Student: The target is a YlxR domain-containing protein from the Terrabacteria group, with this sequence: MKQKKIPLRKCIASQEMFPKKSLIRIVRTPDNEVLIDPTSKKSGRGAYLCAKEDYIDLAQKRKAIERALKVQVDPVLYDQLREYAKTVIHDE

The starting nanobody, numbered sequentially along its chain, is: QLQLVESGGGLVQAGGSMRLSCAASGSIEYYVMGWHRQAPGKQRELVAAIFLERTKYDDSVKGRFTISRDNTKNTVYLQMNSLKVEDTAVYYCARSQYLGIPPKYWGQGTQVTVSS

Here is the predicted structure of the unmutated complex.
Amino acid sequence: MKQKKIPLRKCIASQEMFPKKSLIRIVRTPDNEVLIDPTSKKSGRGAYLCAKEDYIDLAQKRKAIERALKVQVDPVLYDQLREYAKTVIHDE
Amino acid sequence: QLQLVESGGGLVQAGGSMRLSCAASGSIEYYVMGWHRQAPGKQRELVAAIFLERTKYDDSVKGRFTISRDNTKNTVYLQMNSLKVEDTAVYYCARSQYLGIPPKYWGQGTQVTVSS
């Protein structure tokens, strides 16, 4: 019996695959609000970003969230992502 | 259309404690929830905010006030201890998309009066 694989998702900044738990889900709601979704349960169009500062910096430079979610994004979102990333546990 | 309703305000002697509640008609989990206050003749100011697992406090209330929330009840709390006359104000619950931007939704406010 094969072992179940750990879920992977693509980081929108780097295009690399990471374990879902080391990524931040960002969601665009039906009301066009862009929110950090730590539960991965919020309804809406989602995108995943690696929870590290250099990936968040890259995402901001490339407007990766804006392109992935097809919405304008307040720069304050990237500041909140940097603060939230400090709480995410990475396997190293 | 989100509604926020504060409760728990009233009259309390200096040194006392009081707990405010804010019931939301919708989800609070993914948003910045905050308590603001406005003393007579003063501008409304942020007192405390909570986003996910992180909290922020105005320096004047650090160590005395605690913000918390119950996402299953869509309710935000402000525990106020060691109250001072300076804490007298109308306290407002608010919801923002992000910390540092003006809240889109506000409650009606609840009066807190601290007597000496």

Tutor: Every structure and outcome here is a model's prediction rather than an experimental measurement.

Student: The first trial is Y98->H, in the binder's CDR3. What happens?

Tutor: It is predicted to be severely damaging, so the starting design remains the parent. Y98 hydrogen-bonds to the backbone of target V34 and rests against V34, D74, V76 and L77. With histidine, the binder cannot be placed reliably. The smaller, more polar ring probably cannot both reach that backbone and cover the largely hydrophobic patch.

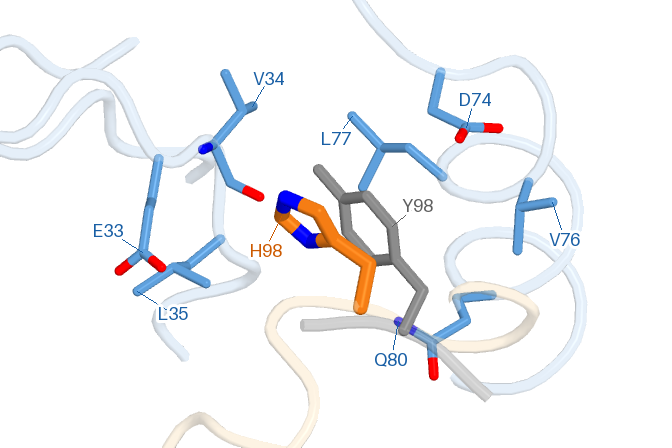
Y98->H laid onto the parent's pose, with the old side chain gray, the new one orange, and target E33, V34, L35, D74, V76, L77 and Q80 blue. Only one of the repeated predictions is pictured each time, with dashes for its possible hydrogen bonds; a bond that most other predictions lack is treated as absent in the text.

Student: What about Y31->A, in CDR1?

Tutor: Predicted binding is greatly reduced. Y31 lies against target E33 and L35 and hydrogen-bonds to E33. Alanine has neither the ring nor the hydroxyl for those jobs, which may be why no dependable binding arrangement emerges. Y31 stays.

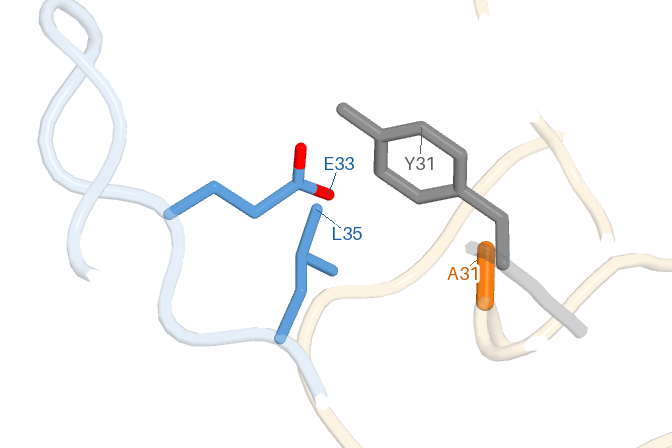
Y31->A beside target E33 and L35.

Student: How does L52->V, in CDR2, fare?

Tutor: It is expected to help, and the variant becomes the parent. Valine touches target P38 and Y84 just as leucine does, while the binder's neighboring F51 gains contact with Y84. The change may let this hydrophobic part of the loop settle more snugly.

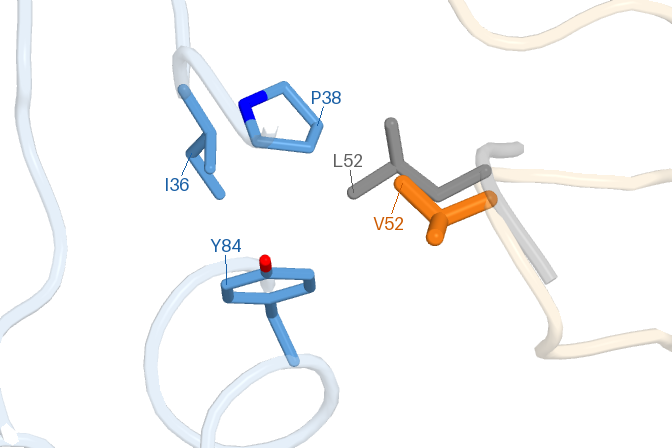
L52->V with target I36, P38 and Y84.

Student: Next is V32->N/R54->Q, in CDR1 and CDR2.

Tutor: The pair is expected to hurt badly and is dropped. In the parent, V32 only grazes target Q80, while R54 forms a salt bridge with target E83, touches T87 and sits near the like charge of K86. The variant has no trustworthy placement. Losing the bridge could matter, as could a polar residue unsettling CDR1, but the effects cannot be separated.

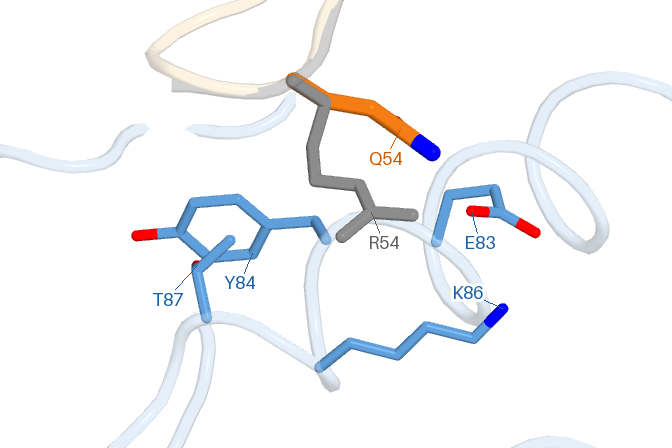
R54->Q laid onto the parent's pose, near target E83, Y84, K86 and T87.

Student: And Q97->S, in CDR3?

Tutor: Predicted binding is sharply reduced, so Q97 stays. Glutamine lies along a target strand, touching E33 and L35 and hydrogen-bonding to the V34 backbone. Serine trades all that for a hydrogen bond to E33, apparently a poor exchange.

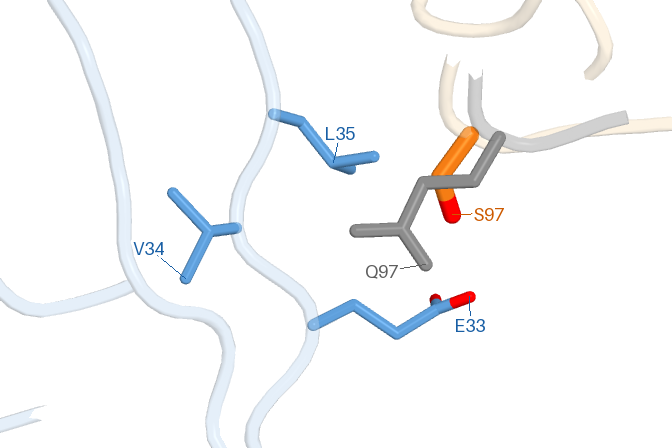
Q97->S beside target E33, V34 and L35.

Student: What does V52->Y/L99->I do, across CDR2 and CDR3?

Tutor: It is predicted to be damaging, and the parent stands. Y52 keeps target P38 and adds a hydrogen bond to the I36 backbone, but loses Y84. The binder's Y30 also loses its contact with target P38 and its hydrogen bond to T39. I99 preserves the bond from its backbone to target Q80. Tyrosine may disturb its neighbors, though either mutation could be responsible.

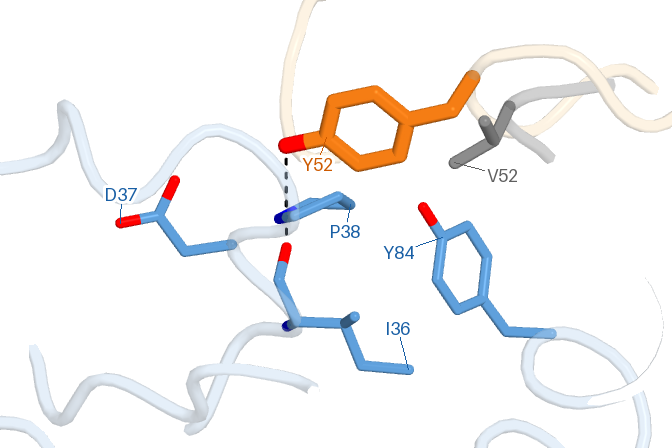
V52->Y with target I36, D37, P38 and Y84.

Student: What happens with R54->I, in CDR2?

Tutor: Predicted binding is greatly improved, and this is the new parent. Isoleucine gives up arginine's salt bridge but lies against E83, Y84 and T87 on the target helix, with no positive charge beside target K86. Meanwhile the binder's K56 takes over the bridge to E83. The likely benefit is added hydrophobic contact and less repulsion, with E83 still paired.

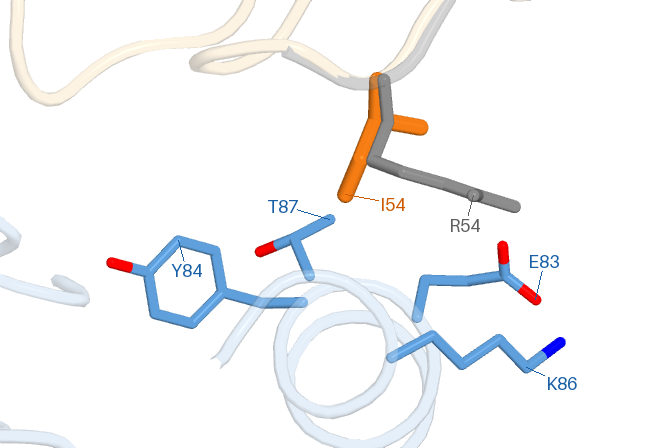
R54->I near target E83, Y84, K86 and T87.

Student: How about F51->W, in the same loop?

Tutor: That is expected to hurt, so F51 is retained. Both rings contact target I36, Q80 and Y84, but the surroundings shift. The binder's V52 loses target Y84, its E53 loses T87, and its Y30 trades close contact with T39 for L35. Although binder L99 gains contact with Q80, the bulkier ring seems to pry its neighbors out of position.

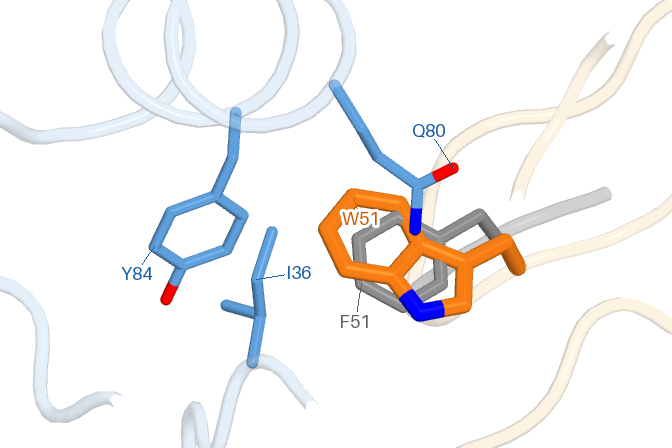
F51->W among target I36, Q80 and Y84.

Student: And Y98->R, in CDR3?

Tutor: Predicted binding is reduced, and the mutation is dropped. Arginine keeps the hydrogen bond to the target V34 backbone, still touches V76, L77 and Q80, and adds a salt bridge with D74. However, it no longer rests against V34, and binder L99 loses its backbone bond to Q80. A new charge pair apparently cannot make up for the ring's fit.

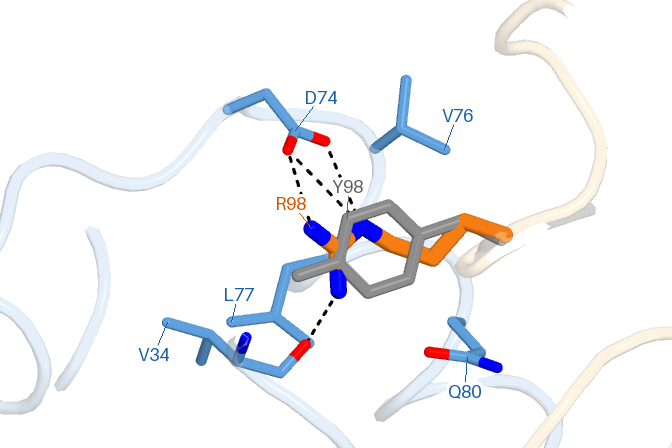
Y98->R with target V34, D74, V76, L77 and Q80.

Student: What comes of K56->R, in CDR2?

Tutor: It is predicted to be tolerated, with no real gain, so K56 stays. Either side chain forms the salt bridge with target E83, suggesting that the shape carrying the positive charge matters little.

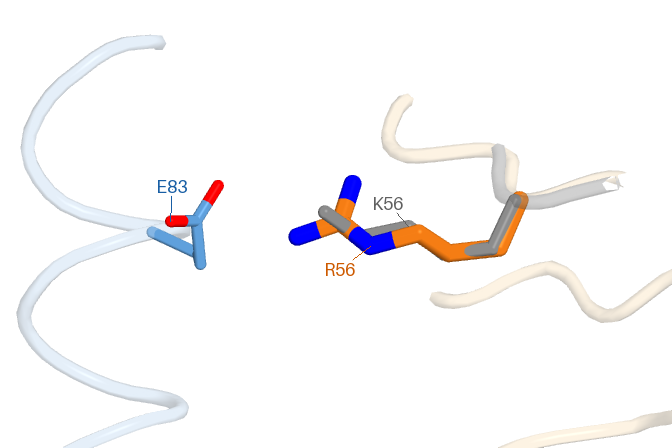
K56->R beside target E83.

Student: Back in CDR3, what about Y98->L?

Tutor: Leucine is predicted to be damaging, and the parent keeps tyrosine. Contact with target V76, L77 and Q80 survives, but position 98 loses D74 and V34, including the backbone hydrogen bond. Binder I101 shifts from target V76 to D74, and binder K56 loses its salt bridge. Hydrophobicity alone seems insufficient here.

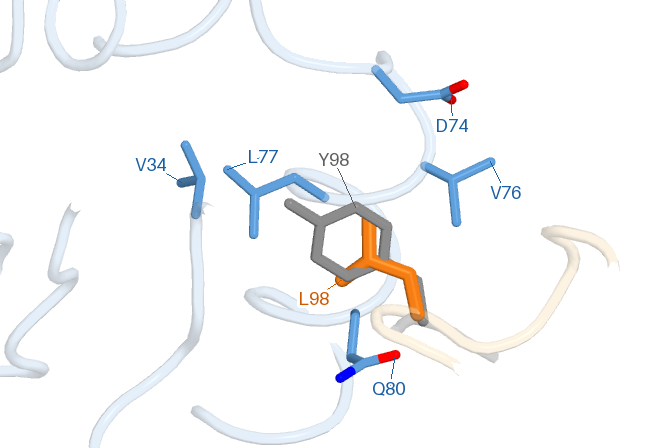
Y98->L with target V34, D74, V76, L77 and Q80.

Student: Further along CDR3, how does I101->S do?

Tutor: Predicted binding is essentially unchanged, and the parent stands. Isoleucine leans on target V76, whereas serine scarcely reaches it, and binder L99 picks up contact with target Q80. What I101 contributes appears small or easily offset.

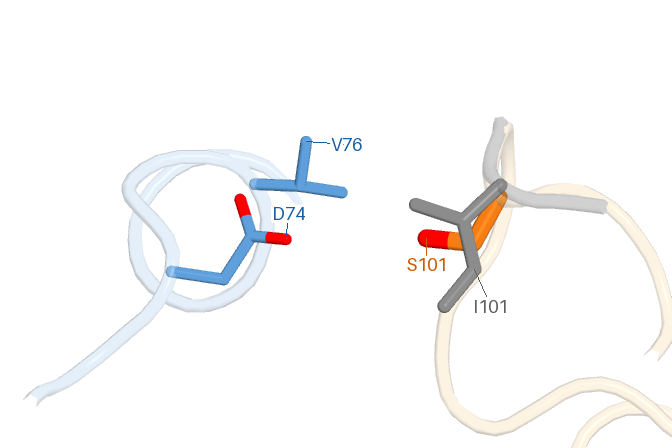
I101->S near target D74 and V76.

Student: And Y30->S, in CDR1?

Tutor: The swap is predicted to be tolerated, though it is not carried forward. Tyrosine covers target loop residues D37, P38, T39 and K42 and hydrogen-bonds to T39. Serine touches L35 and K42 and bonds to the I36 backbone instead, while binder Y98 loses target D74. The new interactions may compensate for the missing ring.

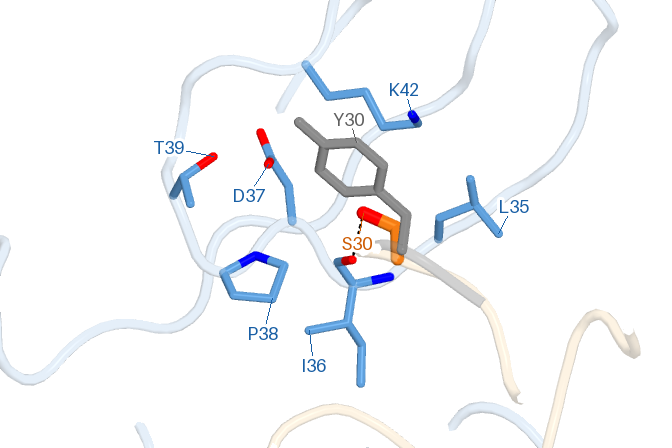
Y30->S with target L35, I36, D37, P38, T39 and K42.

Student: What about F51->Y/Q97->K, in CDR2 and CDR3?

Tutor: Together they are expected to hurt, and neither is kept. Y51 holds target I36 and Q80 but loses Y84. K97 touches target L35 but loses E33 and the V34 backbone bond, forming no salt bridge despite its charge. Binder Y30 also sits less closely on target T39. Both mutated sites give something up, so neither can take the blame alone.

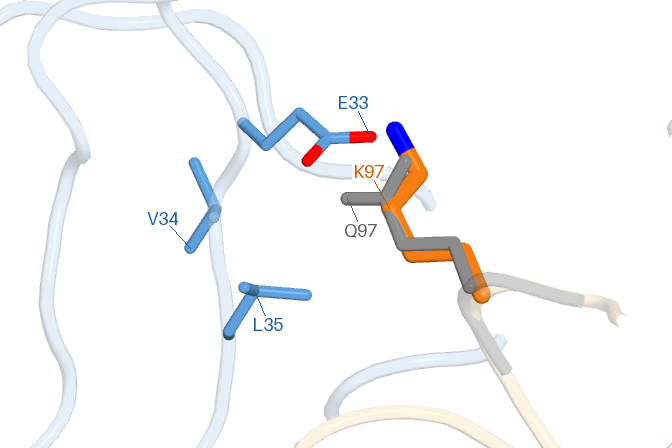
Q97->K beside target E33, V34 and L35.

Student: How does V52->F, in CDR2, compare with the parent?

Tutor: Predicted binding is about the same, so valine stays. Phenylalanine keeps target P38 and exchanges Y84 for T39. Binder Y30 loses P38 and binder F51 loses Y84, while binder L99 gains contact with Q80. Since a large ring matches valine, small size alone cannot explain valine's advantage over leucine.

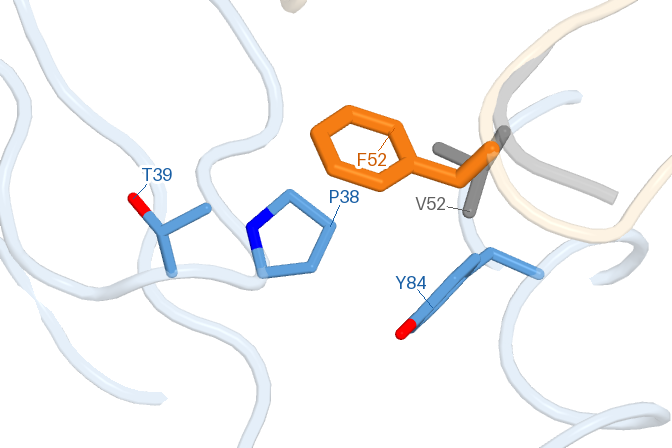
V52->F with target P38, T39 and Y84.

Student: What does E53->I/L99->F do, in CDR2 and CDR3?

Tutor: The pair is predicted to be advantageous, and both mutations enter the parent. I53 loses glutamate's hydrogen bond to target T87 but still rests against it. F99 keeps the bond from its backbone to target Q80 and now also lies against that residue, while binder Y98 loses target D74. More nonpolar surface against the helix may explain the gain, but neither mutation is tested alone.

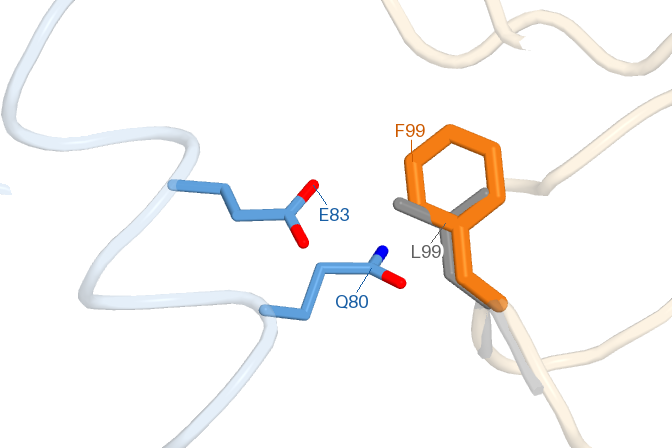
L99->F near target Q80 and E83.

Student: And Y30->F/Q97->S, in CDR1 and CDR3?

Tutor: This combination reduces predicted binding and is dropped. F30 touches the same target loop residues as tyrosine, whereas S97 loses the V34 backbone bond and merely brushes target E33, L35 and Q80. Serine is the likelier cause, since it is also expected to hurt on its own in an earlier parent.

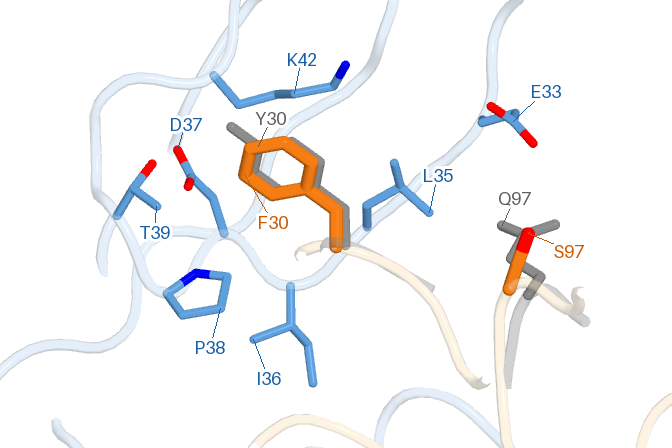
Y30->F/Q97->S with target E33, L35, I36, D37, P38, T39 and K42.

Student: In those same loops, what about E29->L/Q97->N?

Tutor: They are predicted to be tolerated, without displacing the parent. L29 settles against target T39, which glutamate hardly reaches. N97 keeps target L35 but loses E33 and the V34 backbone bond. Either leucine offsets that loss or asparagine is an adequate substitute, so this hydrogen bond does not look indispensable.

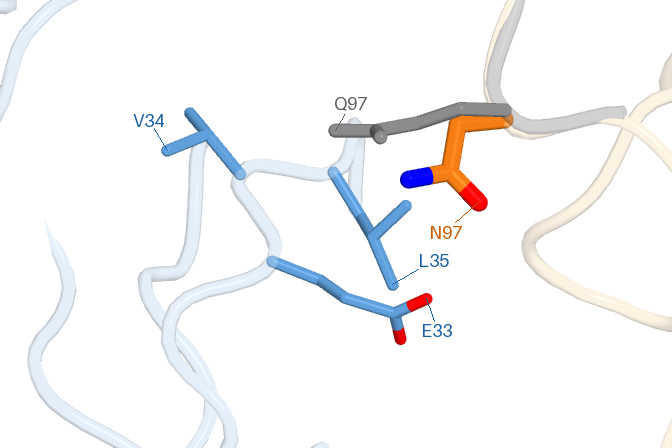
Q97->N beside target E33, V34 and L35.

Student: How does F51->S/I101->R fare, in CDR2 and CDR3?

Tutor: It is predicted to be highly damaging, and the parent stands. S51 has no lasting contact with the target, giving up I36, Q80 and Y84. R101 keeps target V76 and adds a salt bridge with D74. Nearby contacts rearrange, with binder V52 losing Y84 and binder I53 moving from T87 to Y84. Removing the ring is the plausible cause, though this trial does not isolate it.

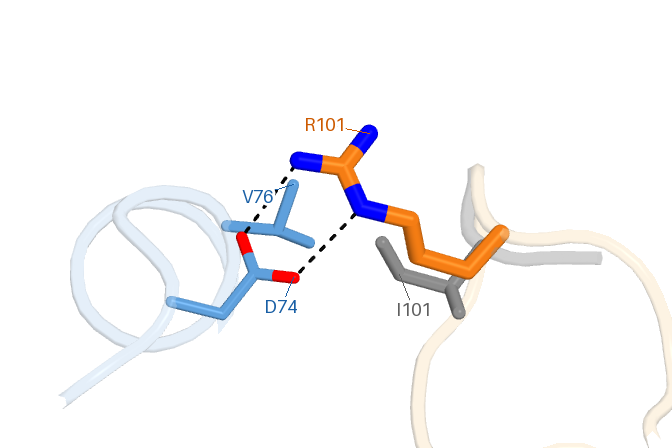
I101->R near target D74 and V76.

Student: Which design comes out best overall?

Tutor: The one carrying L52->V/E53->I/R54->I/L99->F. Its predicted binding is greatly improved over the start, and its interface is modelled with confidence. Its sequence is: QLQLVESGGGLVQAGGSMRLSCAASGSIEYYVMGWHRQAPGKQRELVAAIFVIITKYDDSVKGRFTISRDNTKNTVYLQMNSLKVEDTAVYYCARSQYFGIPPKYWGQGTQVTVSS

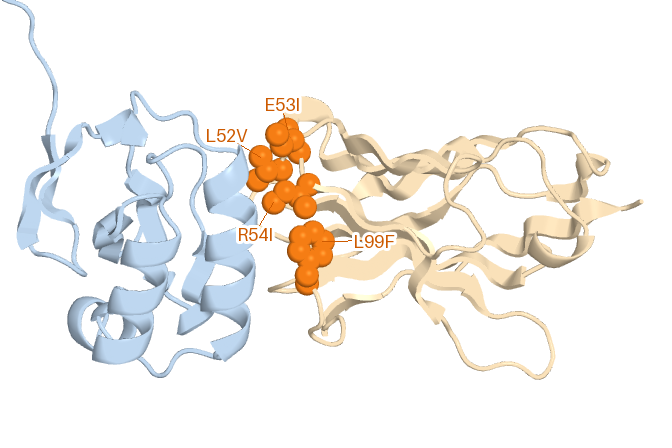
The whole final complex, with the target pale blue, the binder pale orange and the side chains that differ from the start as orange spheres.

Student: So what does this target want from a binder?

Tutor: Along the target strand from E33 to L35, the predictions favor side chains that combine close contact with hydrogen bonding: tyrosine at binder positions 31 and 98, and glutamine at 97. Against the target helix and nearby I36 and P38, they favor a hydrophobic CDR2, with phenylalanine at 51, valine or phenylalanine at 52 and especially isoleucine at 54. Binder I53 and F99 are favored as a pair, and either lysine or arginine at 56 can partner target E83. Binder positions 30 and 101 are more forgiving, each accepting serine.

The predictions argue against histidine, arginine or leucine at binder position 98, alanine at 31, serine at 97, tryptophan at 51 and arginine at 54, close to target K86. Serine at 51 is also suspect. An added salt bridge or hydrogen bond is not expected to help when it comes at the cost of a well-seated aromatic ring.